How does an antibody hold a surface where opposite charges sit side by side, next to exposed aromatic rings? Charged groups have to be compensated for the water they lose, while rings need close-fitting neighbours. That was the problem posed by this patch of helices and loops on 6-carboxy-5,6,7,8-tetrahydropterin synthase from Gammaproteobacteria.

The target sequence was: MLDNNTFMIKVTIKHAFQAAVSLRNYDGPCAQLHGHTYKVSATFSAIKTTNDMVIDFYEAKKWIEETVKPLDYSHINTVKPFDRINPTSENICYWIYQTLQEKIPNSIAIQSVTLAENDTCHVTYEPDAKNQ

The starting antibody Fv was: VH: QVQLVQSGAEVKKPGSSVKVSCKASGYTFTDYFLNWVRQAPGQGLEWMGWIYPGSGKTYYNPKFKGRVTITADKSTSTAYMELSSLRSEDTAVYYCAREDPEYFFGYWGQGTTVTVSS VL: DIVMTQSPDSLAVSLGERATINCRSSQSLDHPFDEIYLEWYQQKPGQPPKLLIYKVSNRLSGVPDRFSGSGSGTDFTLTISSLQAEDVAVYYCFHEYLSRYTFGGGTKVEIK

The two are predicted to dock like this:
């Protein structure tokens, strides 16, 4: 019999890190070395089937902190894979998603990752919906 | 002309350590990742880890983490790979390879044969 | 981690005939914003590996036109259109994923 006490829970965790970056093959001011306070938001989901906690805030914060640690206080252009891949916000956002995916339990899904380089501009990566 | 010249062959006993050198020339040593790859007799290629000599940052294949140490000396443009607690299955040819931004391993050292036997 | 599986393990081909080597990844290598970092290496006995093909299909300078690479997703192919005697070697596919590097198990190509 199907369990009628199931529903989706979503948790959003925010984190910030400091980094320097320069864009390659670009003819604007971002081609020069410059800094950002990057803001990351990751939204996780799980199916809740018990009274117990299924997404722990302390663990989710650790997942994100560990994911961005190589970028924090760094020159991103020298951090793999950005020694080859242009460190655009889109590429950094996708890399955060890939790296975070490696750290989370199989029971947890990433709904989205948002990366903002300032207060007005951000990029969001939403992975393809799977059968949920 | 990019060249990677490795130290000579080594014969070691089980439980000891080996340190292989890779001297780079013909490019700016601190600007490129350098990798170590080994190959046991009759076997395939096995990636061990990389170093960025400019920062000293390393990353190791988890299979070897705890036994392998990769270092670089900027003043001599030389990278080193040290493998500890040697076993007979560590008998292999050890290569260094320079990583390029467009592709990976275009430039390889000549290889260093390490034989582990009692 | 991504596993790279090559087939066949060994291949015997007559001179001037086509040799086809396959590499399969355990998950898709497709990237939404960038190229696929899949490479092919040639290794002859007593020599270090030599890069032939990078980013799936790009020949390195000096590599003969008879070598070509193709593929996407999980399936990749190295083709030698007209096998020469000097092409007898072991061929390896290679992929990078999240700063980790993986070689395929290798395919030995011989003259029939």
């Amino acid at each position: 019999m199907l369990d009628n006490n199931t529903f989706m829970i979503k948790v959003t965790i925010k984190h910030a890190f400091q980094a320097a970056v320069s864009l390659r093959n670009y003819d604007g001011p971002c081609a020069q070395l410059h800094g950002h306070t990057y803001k990351v938001s990751a939204t996780f989901s799980a199916i809740k089937t018990t009274n117990d906690m299924v997404i722990d805030f302390y663990e989710a914060k650790k997942w994100i902190e560990e994911t961005v640690k190589p970028l924090d206080y760094s020159h991103i252009n020298t951090v793999k894979p950005f020694d080859r891949i242009n460190p655009t916000s889109e590429n950094i956002c996708y890399w955060i998603y890939q790296t975070l995916q490696e750290k989370i339990p199989n029971s947890i899904a990433i709904q989205s990752v948002t990366l903002a380089e300032n207060d007005t501009c951000h990029v969001t990566y939403e992975p393809d919906a799977k059968n949920q | 002309q990019v060249q990677l010249v490795q130290s000579g062959a080594e014969v070691k006993k089980p439980g000891s350590s080996v340190k292989v050198s890779c001297k780079a020339s013909g490019y700016t040593f601190t600007d490129y990742f350098l990798n170590w790859v080994r190959q046991a007799p009759g076997q395939g290629l096995e990636w061990m880890g990389w170093i960025y000599p400019g920062s000293g940052k390393t990353y190791y294949n988890p299979k070897f983490k705890g036994r392998v140490t990769i270092t670089a000396d900027k003043s001599t443009s030389t990278a080193y790979m040290e493998l500890s607690s040697l076993r007979s299955e560590d008998t292999a040819v050890y290569y260094c390879a320079r990583e390029d931004p467009e592709y990976f391993f275009g430039y390889w050292g000549q290889g260093t044969t390490v034989t582990v036997s009692s | 981690d991504i596993v790279m599986t090559q087939s066949p393990d060994s291949l015997a081909v007559s001179l001037g005939e086509r040799a086809t080597i396959n590499c399969r990844s355990s998950q898709s290598l497709d990237h939404p914003f960038d190229e696929i970092y899949l490479e092919w290496y040639q290794q002859k006995p007593g020599q270090p590996p030599k890069l032939l093909i990078y980013k799936v299909s790009n020949r390195l300078s000096g590599v003969p036109d008879r070598f070509s690479g193709s593929g996407s997703g999980t399936d990749f192919t190295l083709t030698i259109s007209s096998l020469q005697a000097e092409d007898v070697a072991v061929y390896y596919c290679f992929h990078e994923y999240l700063s980790r590097y993986t070689f395929g198990g290798g395919t030995k190509v011989e003259i029939k």

Structures and outcomes here were computed, not measured, with each change in binding reflecting how a structure prediction model rated the variant's interface. Numbering runs sequentially along each chain, without an antibody scheme. Antibody residues are labelled heavy or light, and the rest belong to the target.

At the start, heavy F33, heavy W50 and light Y101 met the target's K80, while heavy E99 and light E96 paired with R84. Light CDR1 covered Y94, and light R100 formed a salt bridge with E102. Each trial made its substitutions in the best design so far, which we will call the parent.

## Trial 1: Two CDR3 aromatics

We began with heavy F104P + light Y101F. Heavy F104 had rested against R84, and light Y101 had hydrogen-bonded to K80. Predicted target binding was enhanced, and this variant became the parent.

The proline still met R84, and the phenylalanine lay against K80. Light E39 gained a salt bridge to R84 as heavy E99 lost its own. Light P32 and light F33 reached Y125, while light D34 left I85. The smaller, rigid proline may have let the loops settle differently, but neither substitution was tested alone.

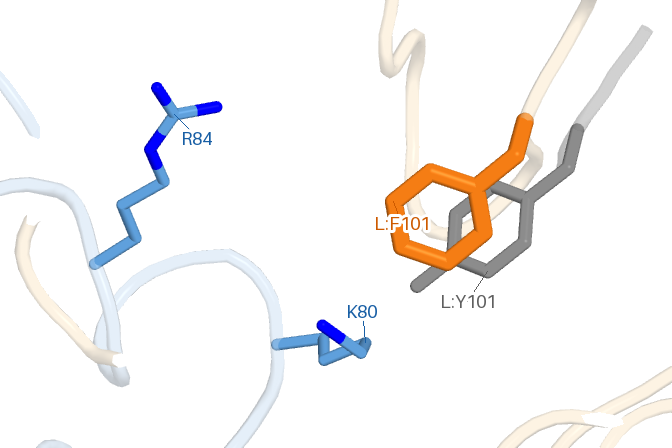
Light Y101F near K80 and R84, with the old side chain gray, the new one orange and target residues blue. Only one of the repeated predictions is pictured each time, with dashes for its possible hydrogen bonds; the text counts only contacts that most of the models share.

## Trial 2: Heavy CDR2

Heavy Y52L replaced a tyrosine that leaned on T78. The variant kept its predicted affinity, and the parent stayed. Leucine only grazed T78, which suggests that close contact there contributed little.

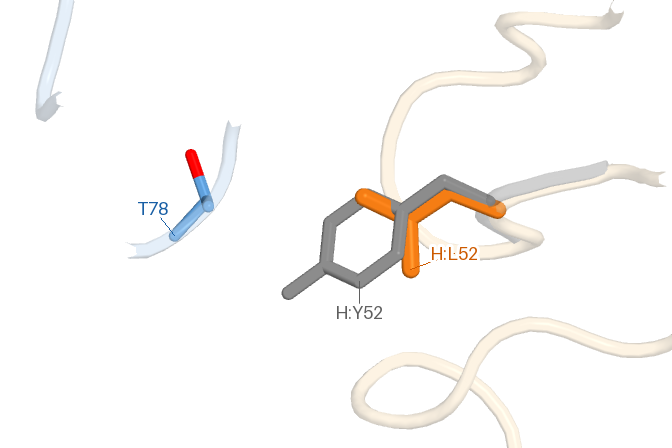
Heavy Y52L beside the target's T78.

## Trial 3: A charge reversal

Light E39K reversed the charge of the glutamate paired with R84. Modelled binding afterwards was far weaker.

The lysine found no stable partner, heavy P104 came off R84, and light F33 lost Y125. A positive charge facing an arginine probably repelled it and disturbed the surrounding fit.

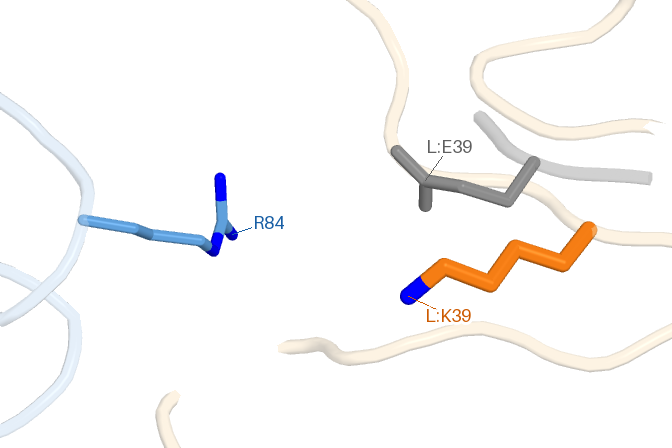
Light E39K and the target's R84.

## Trial 4: Around R84

Next came light Y37L + light E39Y. The tyrosine had contacted R84 and I85, and the glutamate had bridged to R84. Against the parent, this variant tied on predicted affinity and was set aside.

The leucine kept I85, the new tyrosine merely brushed R84, and light P32 lost Y125. But R84 regained its salt bridge with heavy E99 and hydrogen-bonded to the backbone of heavy D100 and heavy Y103. The arginine apparently had alternative partners, so the trouble in trial 3 was more likely the added positive charge than the missing glutamate.

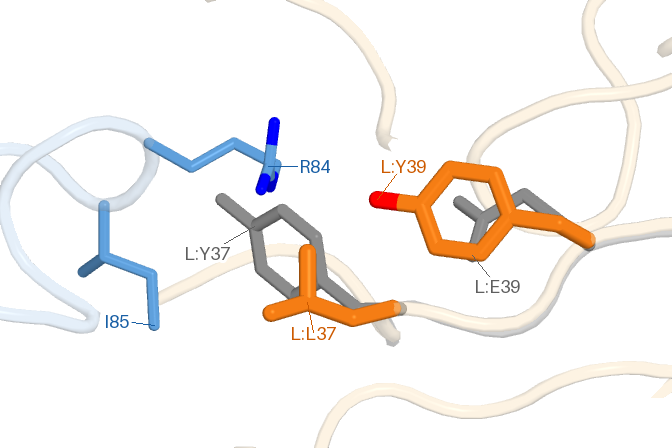
Light Y37L + light E39Y with the target's R84 and I85.

## Trial 5: The light CDR1 proline

Light P32Y exchanged a proline that sat against Y94 and Y125. Computed target binding was diminished.

The tyrosine touched I85, N91 and Y94, but not Y125. New hydrogen bonds joined light H31 to Y94 and the light F33 backbone to N91. Even so, the compact proline had probably shaped this loop better for the target's rings. Added contacts need not mean a better fit.

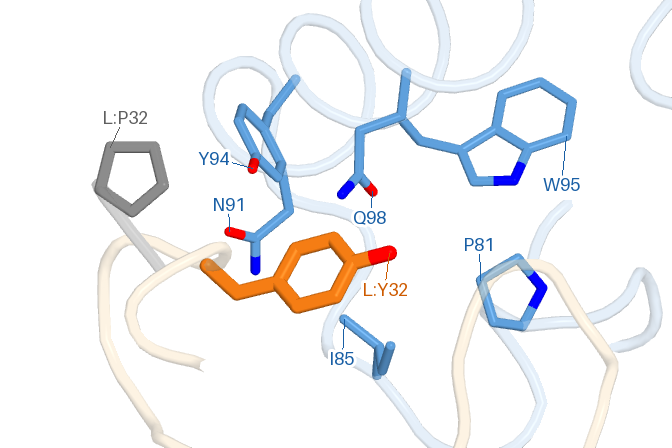
Light P32Y near I85, N91 and Y94, with the old binder laid onto the new pose.

## Trial 6: Two glutamates

Heavy E102L + light E96P removed two acids. Heavy E102 had made a backbone hydrogen bond to R84, and light E96 had paired with K80, close to the like-charged D83. The variant lost a great deal of predicted affinity.

The leucine made no lasting contact, and the proline only skimmed R84. Light L98 left the target's E102 and light S99 left K80, although heavy F33 gained T78 and light Y97 hydrogen-bonded to the target's E102. Lost charge pairing or a distorted light CDR3 could explain the result, but we could not separate the two substitutions.

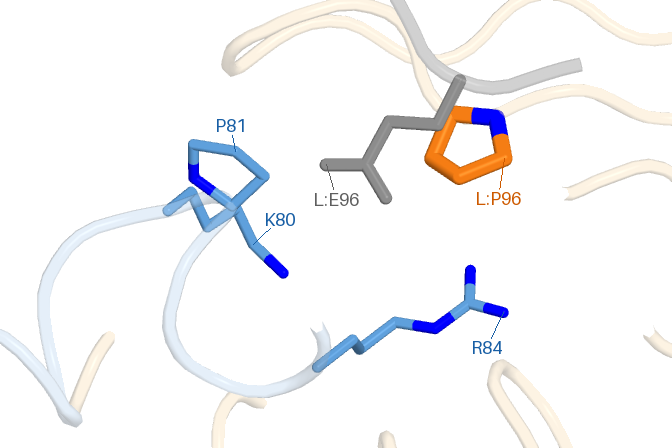
Light E96P with the target's K80, P81 and R84.

## Trial 7: A larger ring in heavy CDR3

Heavy Y103W enlarged a residue that had only glancing contact with R84. Predicted binding was about the same, so the parent remained. Tryptophan engaged R84 no more closely, and its extra surface presumably went unused.

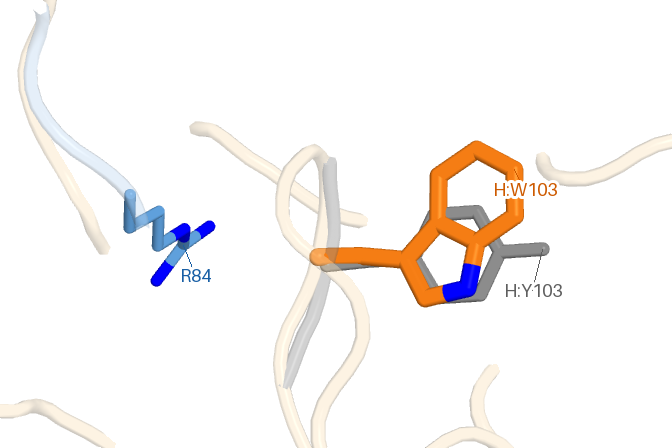
Heavy Y103W beside the target's R84.

## Trial 8: Two valines

Light F33V + light L98V shortened two hydrophobic side chains. The phenylalanine had covered E90, Y94 and Y125, and the leucine had met Q98 and E102. Against the parent, the variant lost heavily on predicted affinity.

Light V33 retained only E90, while light V98 made faint contact with W95, T99 and E102. The valines were probably too short to cover these surfaces, though this trial could not divide the cost between them.

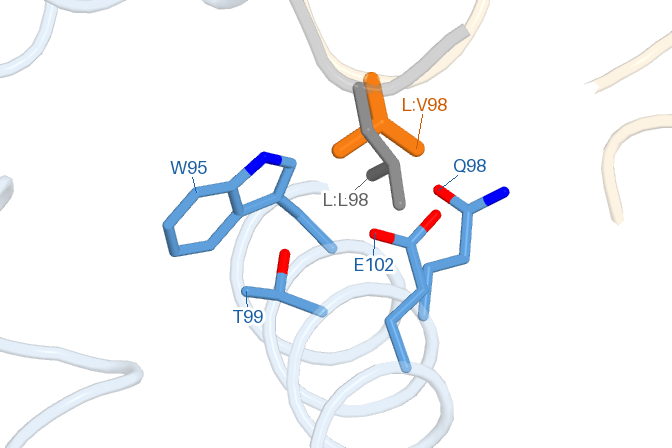
Light L98V among the target's W95, Q98, T99 and E102.

## Trial 9: An alanine in light CDR1

Light Y37A removed the ring that lay against R84 and I85. Modelled target binding was preserved, and the parent was kept.

Alanine had no consistent contact. R84 parted from light E39 and heavy P104, and light P32 lost Y125. Much as in trial 4, R84 turned to heavy E99 and the backbone of heavy D100, which plausibly made up the difference.

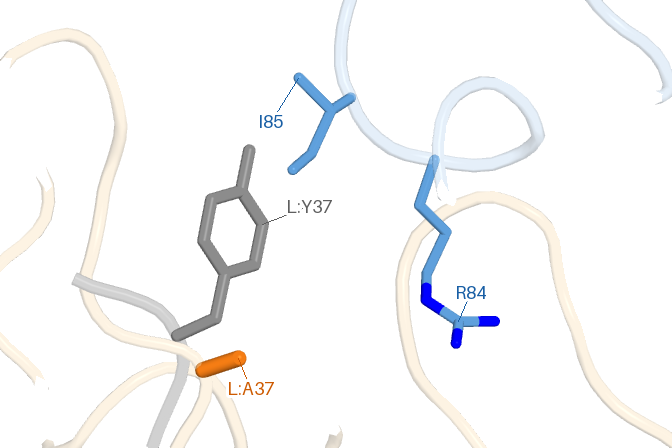
Light Y37A with the target's R84 and I85.

## Trial 10: Two rings in the CDR3 loops

Heavy P104W + light S99Y put aromatics in place of small residues that touched R84 and K80, respectively. The variant's predicted affinity fell sharply.

The model could not place the antibody reliably, so there were no new contacts to interpret. Crowding by either ring, or both, was a reasonable guess.

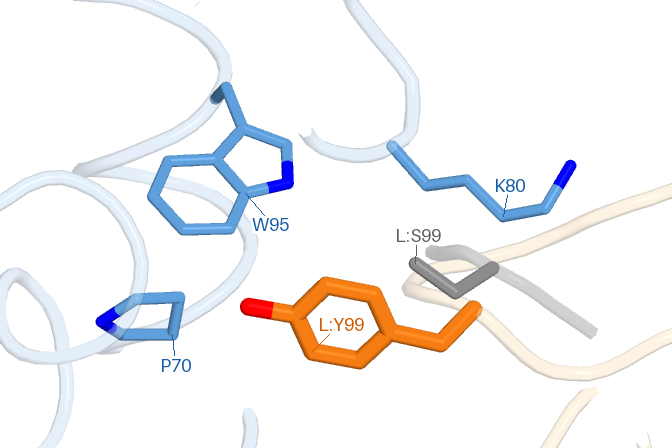
Light S99Y with the target's P70, K80 and W95.

## Trial 11: A hydroxyl and an isomer

Light F33Y + light L98I altered the ring against E90, Y94 and Y125 and the leucine against Q98 and E102. Computed binding was weaker.

Both new residues kept those partners, and isoleucine added W95, so the contacts did not explain the loss. The hydroxyl may have been costly to bury, or isoleucine's branching may have fitted awkwardly.

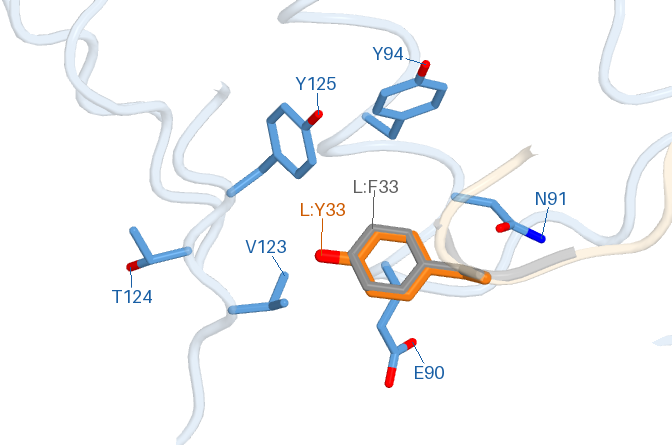
Light F33Y near the target's E90, Y94 and Y125.

## Trial 12: Heavy CDR1

Heavy F33N put an amide in place of the ring flanking K80 and D83. The variant lost to the parent on predicted affinity.

Asparagine scarcely reached either residue. Although K80 is charged at its tip, its stem is hydrocarbon, and a broad nonpolar face probably suited it better than a short polar group.

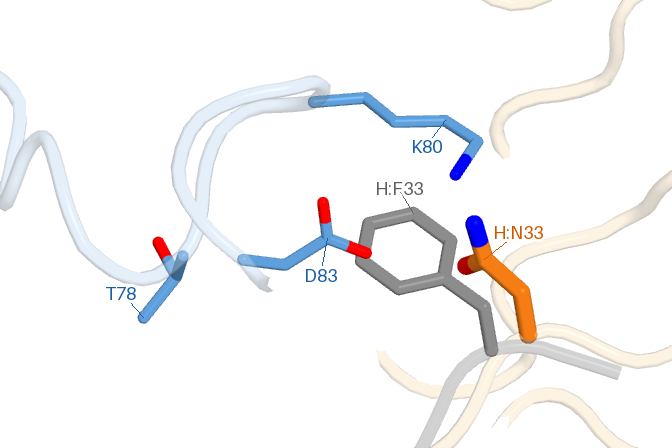
Heavy F33N with the target's T78, K80 and D83.

## Trial 13: The light CDR3 serine

Light S99G removed a side chain that rested against K80. Predicted target binding was enhanced, and this variant became the parent.

Glycine only brushed K80 and P81, so direct contact did not account for the gain. It may have relieved crowding or allowed a backbone turn that serine disfavoured. A need for room would also fit trial 10, though that tyrosine was not tested alone.

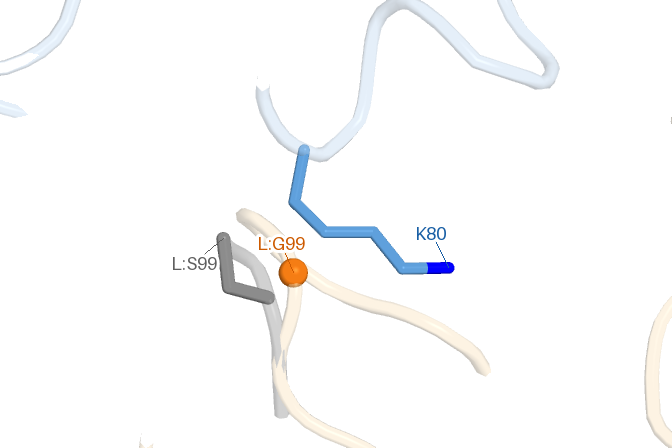
Light S99G beside the target's K80.

## Trial 14: A valine in light CDR3

Light L98V, now on its own, shortened a leucine that contacted Q98 in the new parent. The variant lost predicted affinity.

Valine touched both W95 and Q98, but perhaps matched their contour less well. This loss was milder than in trial 8, suggesting that light F33V had added to that one, although the parents differed.

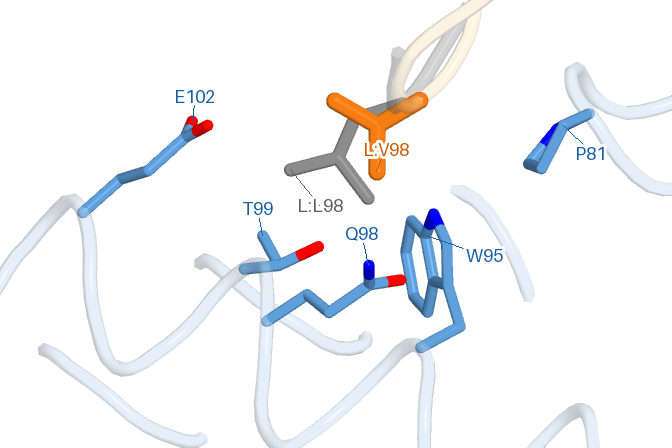
Light L98V near the target's W95, Q98 and E102.

## Trial 15: A ring in light CDR3

Light L98F enlarged the same leucine beside Q98. Modelled binding afterwards was far weaker.

The ring reached P81, W95 and Q98, and light Y97 hydrogen-bonded to E102. However, light P32 lost Y125 and light F101 lost K80. The bulkier side chain probably pushed the neighbouring loops out of position.

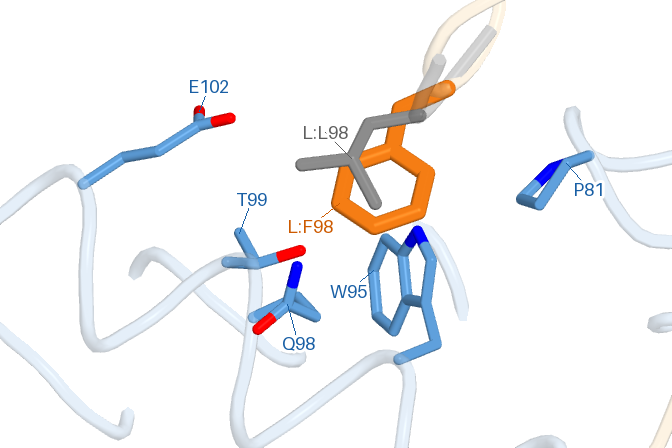
Light L98F near the target's P81, W95 and Q98.

## What this target wanted

The best design came from trial 13 and carried heavy F104P + light Y101F + light S99G. Its predicted binding was far better than that of the start, with moderate confidence in the modelled interface.

Its sequence was: VH: QVQLVQSGAEVKKPGSSVKVSCKASGYTFTDYFLNWVRQAPGQGLEWMGWIYPGSGKTYYNPKFKGRVTITADKSTSTAYMELSSLRSEDTAVYYCAREDPEYPFGYWGQGTTVTVSS VL: DIVMTQSPDSLAVSLGERATINCRSSQSLDHPFDEIYLEWYQQKPGQPPKLLIYKVSNRLSGVPDRFSGSGSGTDFTLTISSLQAEDVAVYYCFHEYLGRFTFGGGTKVEIK

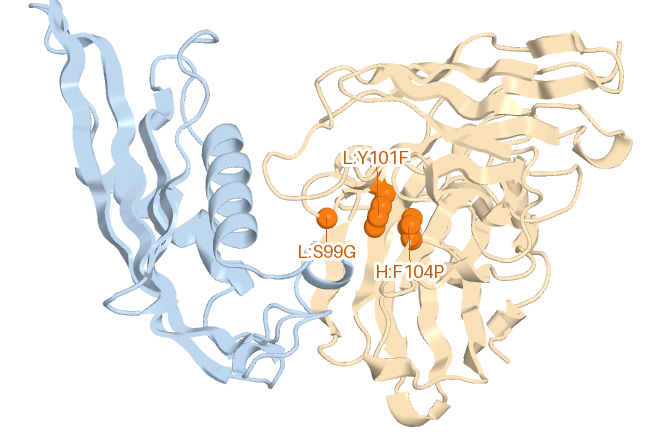
The final complex, with the target pale blue, the binder pale orange and side chains that differ from the start as orange spheres.

Around K80, the predictions favoured aromatic walls and acidic partners. Heavy F33, heavy W50 and light F101 lined the lysine, heavy E99 and light E96 paired with it despite the nearby D83, and glycine did best at light 99. Of the rings, only heavy F33 was tested alone. R84 lay against heavy P104 and paired with light E39 and light E96. It could change partners, and heavy 52, heavy 103 and light 37 all tolerated the substitutions tried.

Over Y94 and Y125, the predictions favoured compact light P32 beside the nonpolar ring of light F33. Against Q98 they favoured leucine at light 98, with light R100 bridging to the target's E102. They argued against a positive charge facing R84, a small polar residue at heavy 33, a bulky ring at light 32 or 98, and valine at light 98. Removing the heavy 102 and light 96 acids together, or filling heavy 104 and light 99 with rings together, was also predicted to be very costly.